# Tuning a minibinder against A7TQS6

The target is the protein with UniProt accession A7TQS6.

Target sequence: MNEDGSVCNKILIAFQDNDQIANLKESVLGEVFRLDKANTNHDENIIKGLTWSTKYYEVRYDLYVDTFDDFEEWCKDLISSEYDDLREVLSGIIVIDSYTMEKDKIDQNKLLGQLGSVLQDKFFVFMNTNKDISQDVIDELNDDNSMQLTSDSGNSVEIINYHNVSNLKLNQYNEKIGFERVREIIDTCEWSGGHRVQTVEAKADSTDVDLESVFNRLKEARLKYLEIEDEDEREQFALEISNEFAEFLQ

Starting binder sequence: MSTEELMEELQRLYEEAMSTDDPEKFRELLERMLELAQEAMEQVPEGLSEEERERYRRAMERLIRLIQRAIDAVDNGDLRRARRILYWIELLMELYHRLF

Predicted starting complex, target first:
């Protein structure tokens, strides 16, 4: 629970149970949440009192670590109306599993769509461990999902490759991929109870801006950045946004 | 027993259930949790508005159903599913404290 009495922010991360689960836990928890190996090695499935920090804010959250054998069964439980209250307390969900393009597994994409409908303002990341799915294919899948989810006012479901087979930092649209993209999604999610980061020198009477307003501006800037096709204009826009927030938070 | 006392005892039983490897003890703890949740549903706190009373009843009904499903999972030999349901209950615990 937050010190102000509101429900503490919570993230659920769930791993498909396979021979690589220990390595996947170490890698994902370390890269996304900055947790050391001791925190990923034993019976603790609930890690409380974590801090998510960015240049602009800090928030407190709890991390819930789950495992499952079958994504469809796990997902159907999560979607059911009996878990409405559970979904309400989450800020977002990350699943680590192998995505498949086979016809007899086409239900996986339908399940992701159903999740998007019930999660609406919560993020959902499917971290794909299947090395055979290229980044271009992931980009097309996410484009298709965004079109469908936008019509339902949900826009939170994203598939992200765990493996960087092509050893690139950006996709074909100059967007972040991999762990950096996961962290970017968490940076911009809807938290409660966040605290604006400021320095003594930057605090001069510019502290009236609430944290929700900063999050919304970051979201808007990200969307506009993605719409810019020219690389030089995109870089200039990113520099302008960085300078704006640096002045505000100095 | 007050709602606050019921929730504290439920938390203690939850923690004990999560720490035991003994399936029979685990099931026993789930049964005790079920009894407390049923008691909490019958002892709706005084002073709640009609809307708050309905939210309380729905929350307790969901808790009871989740505990029942966990017990059913144990009876079917699926301890992993039973433990997963307890994770969902933990996620709800702060919500219940806010309501009561």
């Amino acid at each position: 629970m937050n010190e102000d009495g509101s429900v503490c922010n919570k993230i659920l991360i769930a791993f498909q149970d396979n021979d690589q689960i220990a390595n996947l836990k170490e890698s994902v928890l370390g890269e996304v949440f900055r947790l050391d190996k001791a925190n990923t090695n034993h019976d603790e499935n609930i890690i409380k009192g974590l801090t998510w920090s960015t240049k602009y804010y800090e928030v407190r959250y709890d991390l819930y670590v789950d495992t499952f054998d079958d994504f469809e069964e796990w997902c159907k439980d999560l979607i059911s109306s009996e878990y409405d209250d559970l979904r309400e307390v989450l800020s977002g969900i990350i699943v680590i599993d192998s995505y498949t393009m086979e016809k007899d597994k086409i239900d996986q994409n339908k399940l992701l769509g159903q999740l998007g409908s019930v999660l609406q303002d919560k993020f959902f990341v499917f971290m794909n461990t299947n090395k055979d799915i290229s980044q271009d294919v992931i980009d097309e899948l996410n484009d298709d999902n965004s079109m469908q989810l936008t019509s339902d006012s949900g826009n939170s479901v994203e598939i992200i490759n765990y493996h960087n087979v092509s050893n690139l930092k950006l996709n074909q649209y100059n967007e972040k991929i991999g762990f950096e993209r996961v962290r970017e999604i968490i940076d911009t999610c809807e938290w409660s109870g966040g605290h604006r980061v400021q320095t003594v020198e930057a605090k001069a009477d510019s502290t009236d801006v609430d944290l929700e307003s900063v999050f919304n501006r970051l979201k808007e800037a990200r969307l506009k950045y993605l719409e810019i096709e020219d690389e030089d204009e995109r870089e200039q826009f990113a520099l302008e946004i960085s300078n704006e927030f640096a002045e505000f938070l100095q | 027993m007050s709602t606050e006392e019921l929730m504290e005892e439920l938390q203690r039983l939850y923690e004990e259930a999560m720490s035991t490897d003994d399936p029979e003890k685990f099931r026993e703890l789930l049964e005790r949790m079920l009894e407390l949740a049923q008691e909490a549903m019958e002892q709706v706190p005084e002073g709640l508005s009609e809307e708050e009373r309905e939210r309380y009843r729905r929350a307790m009904e969901r808790l009871i159903r989740l505990i029942q499903r966990a017990i059913d999972a144990v009876d079917n030999g699926d301890l992993r599913r039973a433990r997963r349901i307890l994770y969902w209950i933990e996620l709800l615990m702060e919500l219940y404290h806010r309501l009561f």

All structures and outcomes described here are computed predictions, plausible but untested by experiment.

## 1. L95->I

Under L95->I, predicted binding to the target is slightly worse. This mutation in the binder's fourth helix keeps the side chain hydrophobic but moves its branch closer to the backbone. Neither version can be placed reliably on the target, so contacts cannot explain the difference. The starting design remains the parent sequence.

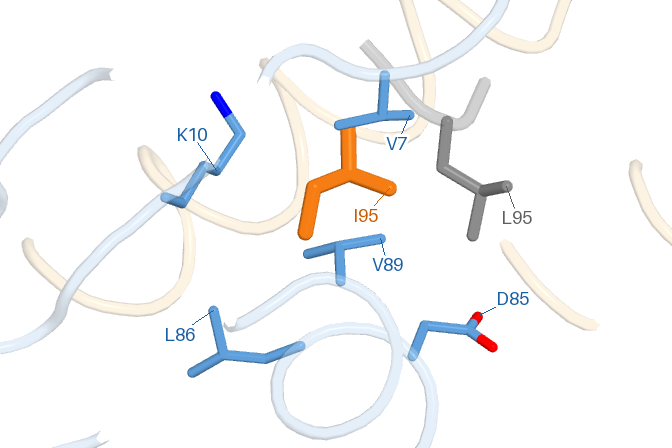
Binder mutation L95->I, with the old side chain in gray, the new one in orange, and target residues V7, K10, D85, L86 and V89 in blue. Dashes in these pictures mark polar contacts in a single prediction; the text follows the consensus of the predictions, so the two can differ.

## 2. R84->Y/L91->W/L92->R

R84->Y/L91->W/L92->R leaves the binder's modelled hold looser than that of the parent sequence. Helix 4 gains two bulky aromatics, loses a positive charge at 84 and acquires one at 92. How the binder docks is still uncertain, so the cause is unclear, and none of the mutations is kept.

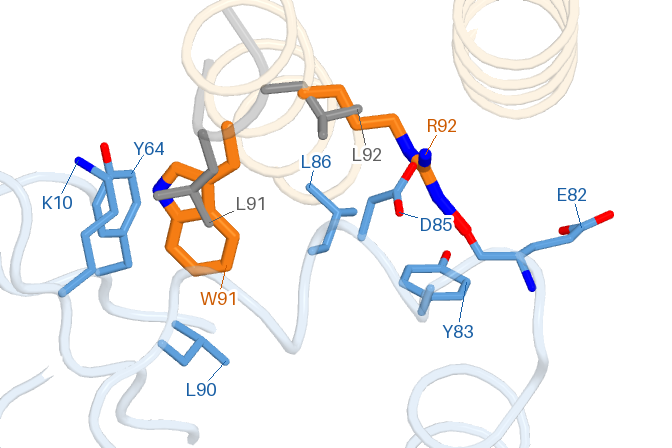
L91->W and L92->R near target K10, Y64, Y83, D85 and L86, with the old binder overlaid on the new pose.

## 3. D78->K/Y87->M

With D78->K/Y87->M in place, the binder is predicted to far outperform the parent sequence. A well-defined complex now appears. Binder K78, in a loop, forms a salt bridge with target E73, while M87 on helix 4 rests against target N45, I46, Y64 and D66.

A flexible methionine may fit where a rigid tyrosine ring cannot, and lysine complements an acidic neighbor, but this variant cannot separate the two effects. It becomes the parent sequence.

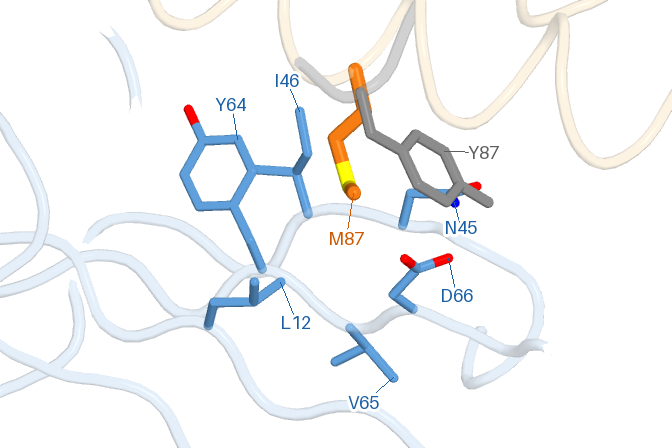
Y87->M among target residues L12, N45, I46, Y64, V65 and D66.

## 4. R84->K/M87->H/W88->F

Under R84->K/M87->H/W88->F, all in helix 4, computed binding is worse. K84 preserves arginine's salt bridge to target D66 and hydrogen bond to the T67 backbone, but touches target F68 instead of W74. H87 hydrogen-bonds to target N45, V65 and D66, giving up methionine's packing against I46 and Y64. F88 keeps target Y83 and L86 and adds W74, but loses tryptophan's reach to L12 and L78.

Lost hydrophobic packing plausibly outweighs the new polar contacts, although binder K78 also loses its salt bridge. The parent sequence stays.

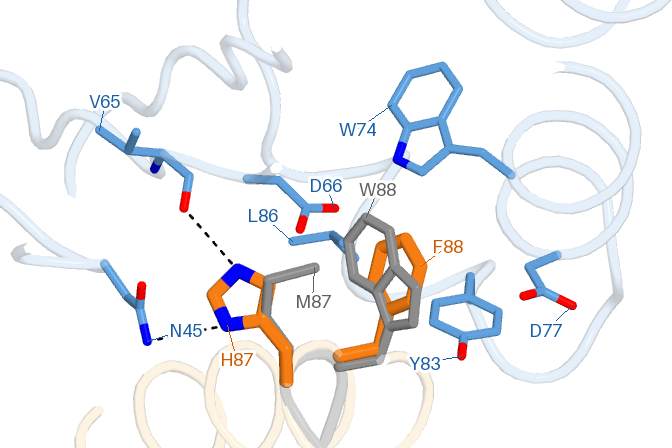
W88->F and M87->H near target N45, D66, W74, Y83 and L86, with the old binder overlaid on the new pose.

## 5. R84->M/R98->F

R84->M/R98->F leaves the predicted grip about as it was. On helix 4, M84 lies against target N45 and D66, without arginine's salt bridge, hydrogen bond or contact with target W74. Farther along, R98 touches target V7, whereas F98 finds no lasting partner.

Elsewhere, binder K78 takes over from R80 in pairing with target D69. Such rearrangements may offset the losses, and the salt bridge from position 84 to target D66 looks dispensable. Neither mutation is carried forward.

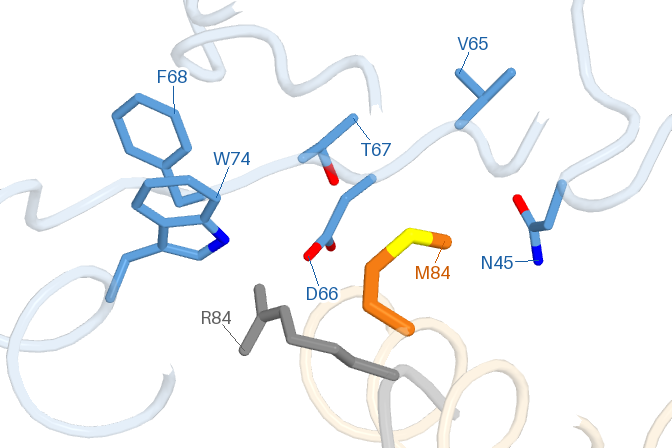
R84->M beside target N45, D66, T67, F68 and W74.

## 6. K78->D/R80->K/L91->I

With K78->D/R80->K/L91->I, the binder outperforms the parent sequence in the predictions. Restoring D78 replaces a salt bridge with a like charge near target E73, which hardly explains a gain. On helix 4, K80 keeps arginine's salt bridges to target D17 and D69. I91 retains leucine's contacts with target K10, Y64 and L86 but not V89, and binder W88 gains contact with target D77.

Isoleucine's shape may suit this patch better, though its contribution is not isolated here. All three mutations are kept.

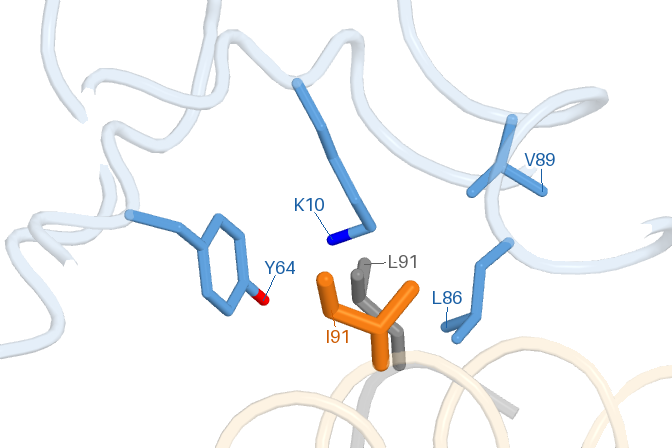
L91->I with target K10, Y64, L86 and V89.

## 7. K80->R/L95->I

Under K80->R/L95->I, expected binding is essentially unaffected. R80 makes the same salt bridges as lysine, while its packing shifts from target D69 to D17 and T67. I95 touches the same target residues as leucine: V7, D85 and V89.

Binder E94 gains a salt bridge to target K48, but binder W88 and L92 lose contact with target L78 and L86, respectively. These changes along helix 4 appear to cancel, and the parent sequence is unchanged.

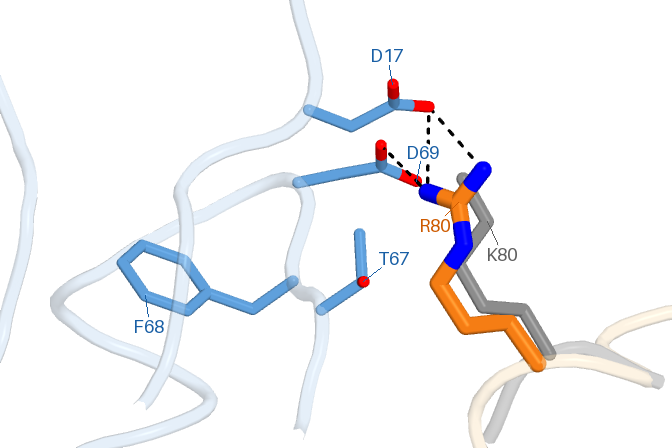
K80->R near target D17, T67, F68 and D69.

## 8. E90->M/R98->K

E90->M/R98->K makes the modelled hold far tighter than that of the parent sequence. In helix 4, E90 touches target I46, pairs with K48 and hydrogen-bonds to Y64, yet M90 has no stable contact at all. K98 stays against target V7, adds packing with G5, and hydrogen-bonds to the backbone of G5 where arginine used S6.

Elsewhere, binder W88 reaches target L12, binder R62 hydrogen-bonds to the backbone of target E82, and binder R84 switches its salt bridge from target D66 to D77. Perhaps stripping water from glutamate costs more than its contacts repay, or its removal lets the helix settle better. The contacts alone do not explain so large a gain. Both mutations join the parent sequence.

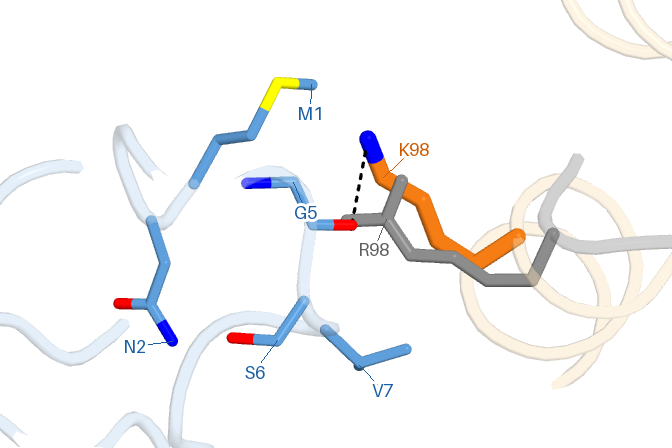
R98->K alongside target M1, N2, G5, S6 and V7.

## 9. G47->T/M90->E

With G47->T/M90->E in place, the prediction is that the binder probably underperforms the parent sequence. Binder position 47 lies in a loop and makes no persistent target contact either way. E90 recovers its interactions with target I46, K48 and Y64, while binder W88 loses target L12.

This fits the idea that glutamate at 90 disturbs packing nearby, but replacing a flexible loop glycine could carry its own cost. The variant is set aside.

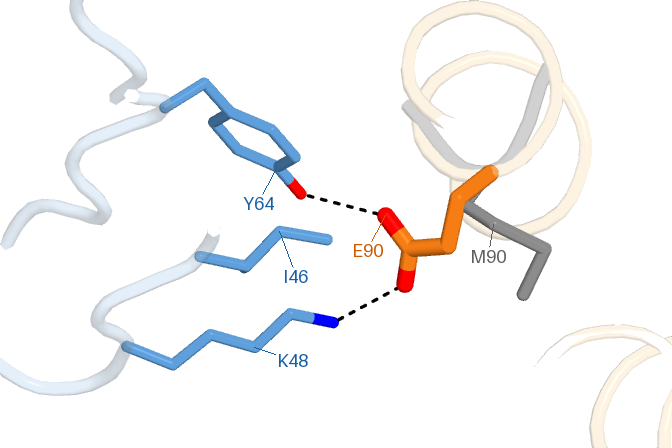
M90->E with target I46, K48 and Y64.

## 10. K80->R/L95->I/H97->E

Under K80->R/L95->I/H97->E, all on helix 4, predicted binding is better. R80 keeps the salt bridges to target D17 and D69 and extends its packing from D69 to D17, T67 and F68. I95, like leucine, touches target D85 and V89. Neither histidine nor glutamate at 97 steadily engages the target. On binder helix 3, R62 and R69 gain salt bridges to target E82, and binder L66 also leans against it.

Since K80->R/L95->I was neutral in variant 7, the gain could reflect H97->E acting indirectly, or the changed background at 90 and 98. This variant becomes the parent sequence.

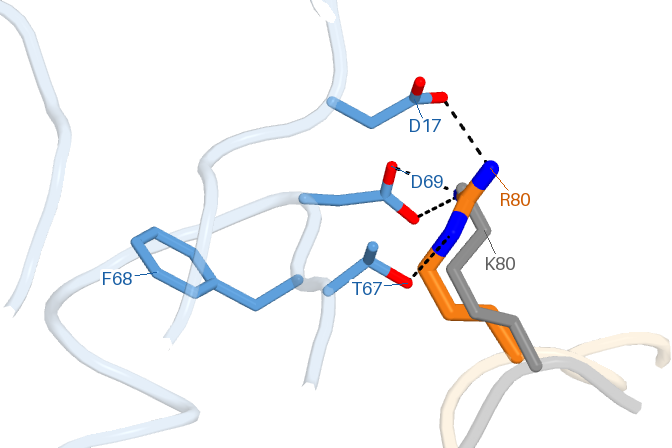
K80->R with target residues D17, T67, F68 and D69.

## 11. I91->L/K98->M

I91->L/K98->M loosens the computed hold relative to the parent sequence. On helix 4, L91 keeps target Y64 and L86 but loses K10. M98 lies along target M1, G5, S6 and V7, but its side chain cannot donate lysine's hydrogen bond to the G5 backbone. Binder W88 also slips away from target L12. Either mutation could be responsible, and neither is kept.

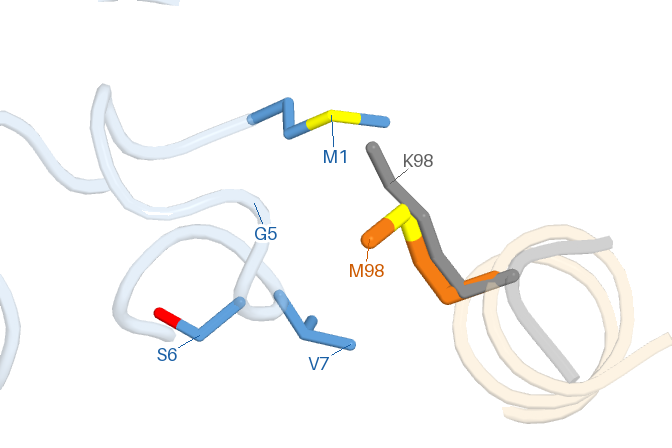
K98->M beside target M1, G5, S6 and V7.

## 12. Q43->L/M90->E/I91->L

Carrying Q43->L/M90->E/I91->L, the binder is predicted to fall far short of the parent sequence. Binder loop position 43 has no regular target partner before or after. Where M90 only grazes target I46, E90 again engages I46, K48 and Y64. L91 adds target V89 to isoleucine's contacts.

Meanwhile, binder R62 trades its polar bonds with target E82 for ones with S81 and D84. Extra contacts at 90 and 91 may therefore come with a poorer fit overall. The parent sequence stands.

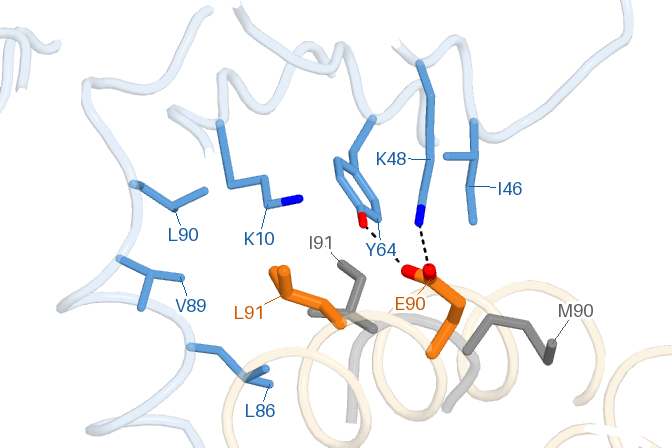
I91->L and M90->E among target K10, I46, K48, Y64, L86 and V89.

## 13. I85->Y/I91->L

Under I85->Y/I91->L, modelled binding is far worse. On helix 4, I85 only brushes target Y83, whereas the larger Y85 presses against target D77 and hydrogen-bonds to it. L91 keeps the same partners as isoleucine.

On helix 3, however, R62 loses its salt bridge and hydrogen bond to target E82, and binder L66 loses contact with that residue too. The tyrosine's bulk may push the binder out of position. The variant is dropped.

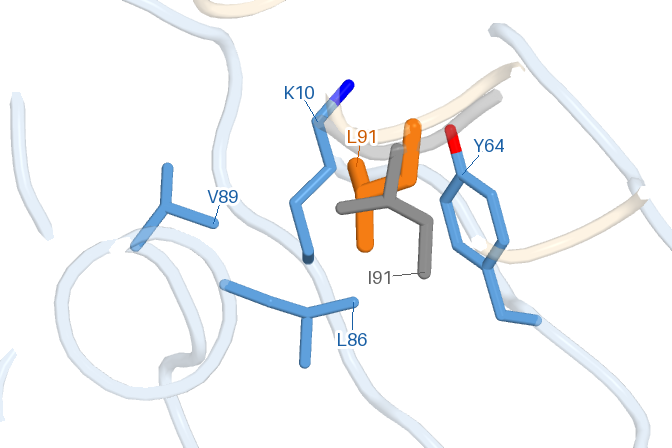
I91->L near target K10, Y64, L86 and V89.

## 14. I91->L

I91->L alone leaves the predicted hold looser than that of the parent sequence. Leucine keeps target Y64 and L86 but loses K10. Along the same helix, binder R80, R81 and W88 lose interactions with target T67, E73 and L12, respectively.

This isolates a preference for isoleucine. Leucine does reach target K10 in variants 12 and 13, so the likelier reason is that the position of the branch affects how the whole helix sits. The steeper declines in those variants suggest that their other mutations add harm. I91 stays.

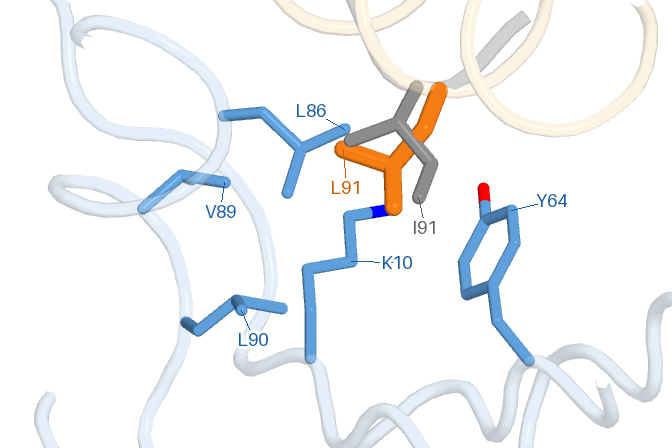
I91->L with target K10, Y64, L86, V89 and L90.

## The resulting design and what the target wants

The best design is variant 10, predicted to bind far better than the start, with a confidently modelled interface. Its net mutations are Y87->M/E90->M/L91->I/L95->I/H97->E/R98->K.

Final binder sequence: MSTEELMEELQRLYEEAMSTDDPEKFRELLERMLELAQEAMEQVPEGLSEEERERYRRAMERLIRLIQRAIDAVDNGDLRRARRILMWIMILMEIYEKLF

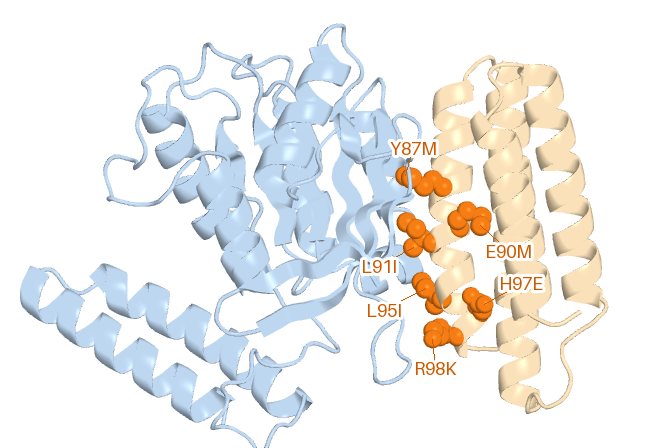
The whole final complex, with the target in pale blue, the binder in pale orange, and side chains that differ from the start as orange spheres.

The predictions favor a hydrophobic face on binder helix 4. Flexible M87 lies against target I46 and Y64, large W88 spans target L12, W74, L78, Y83 and L86, and beta-branched I91 meets target K10, Y64 and L86. Binder L92 and I95 extend this face toward target D85 and V89. Of these choices, only isoleucine at 91 is supported by a single-mutation comparison.

Around that face, they favor mostly positive side chains: binder R80 for target D17 and D69, binder R81 and R84 for the acidic patch at target E73 and D77, and helix 3 arginines R62, R65 and R69 for target E82. Binder E94 supplies a negative charge for target K10 and K48, while binder K98 donates a hydrogen bond to the backbone of target G5.

The predictions disfavor leucine at binder position 91. With less certainty, because the mutations came in groups, they also disfavor glutamate at 90, tyrosine at 85, and histidine at 87 combined with phenylalanine at 88. They favor preserving the fit of the whole helical face over adding a local hydrogen bond or salt bridge.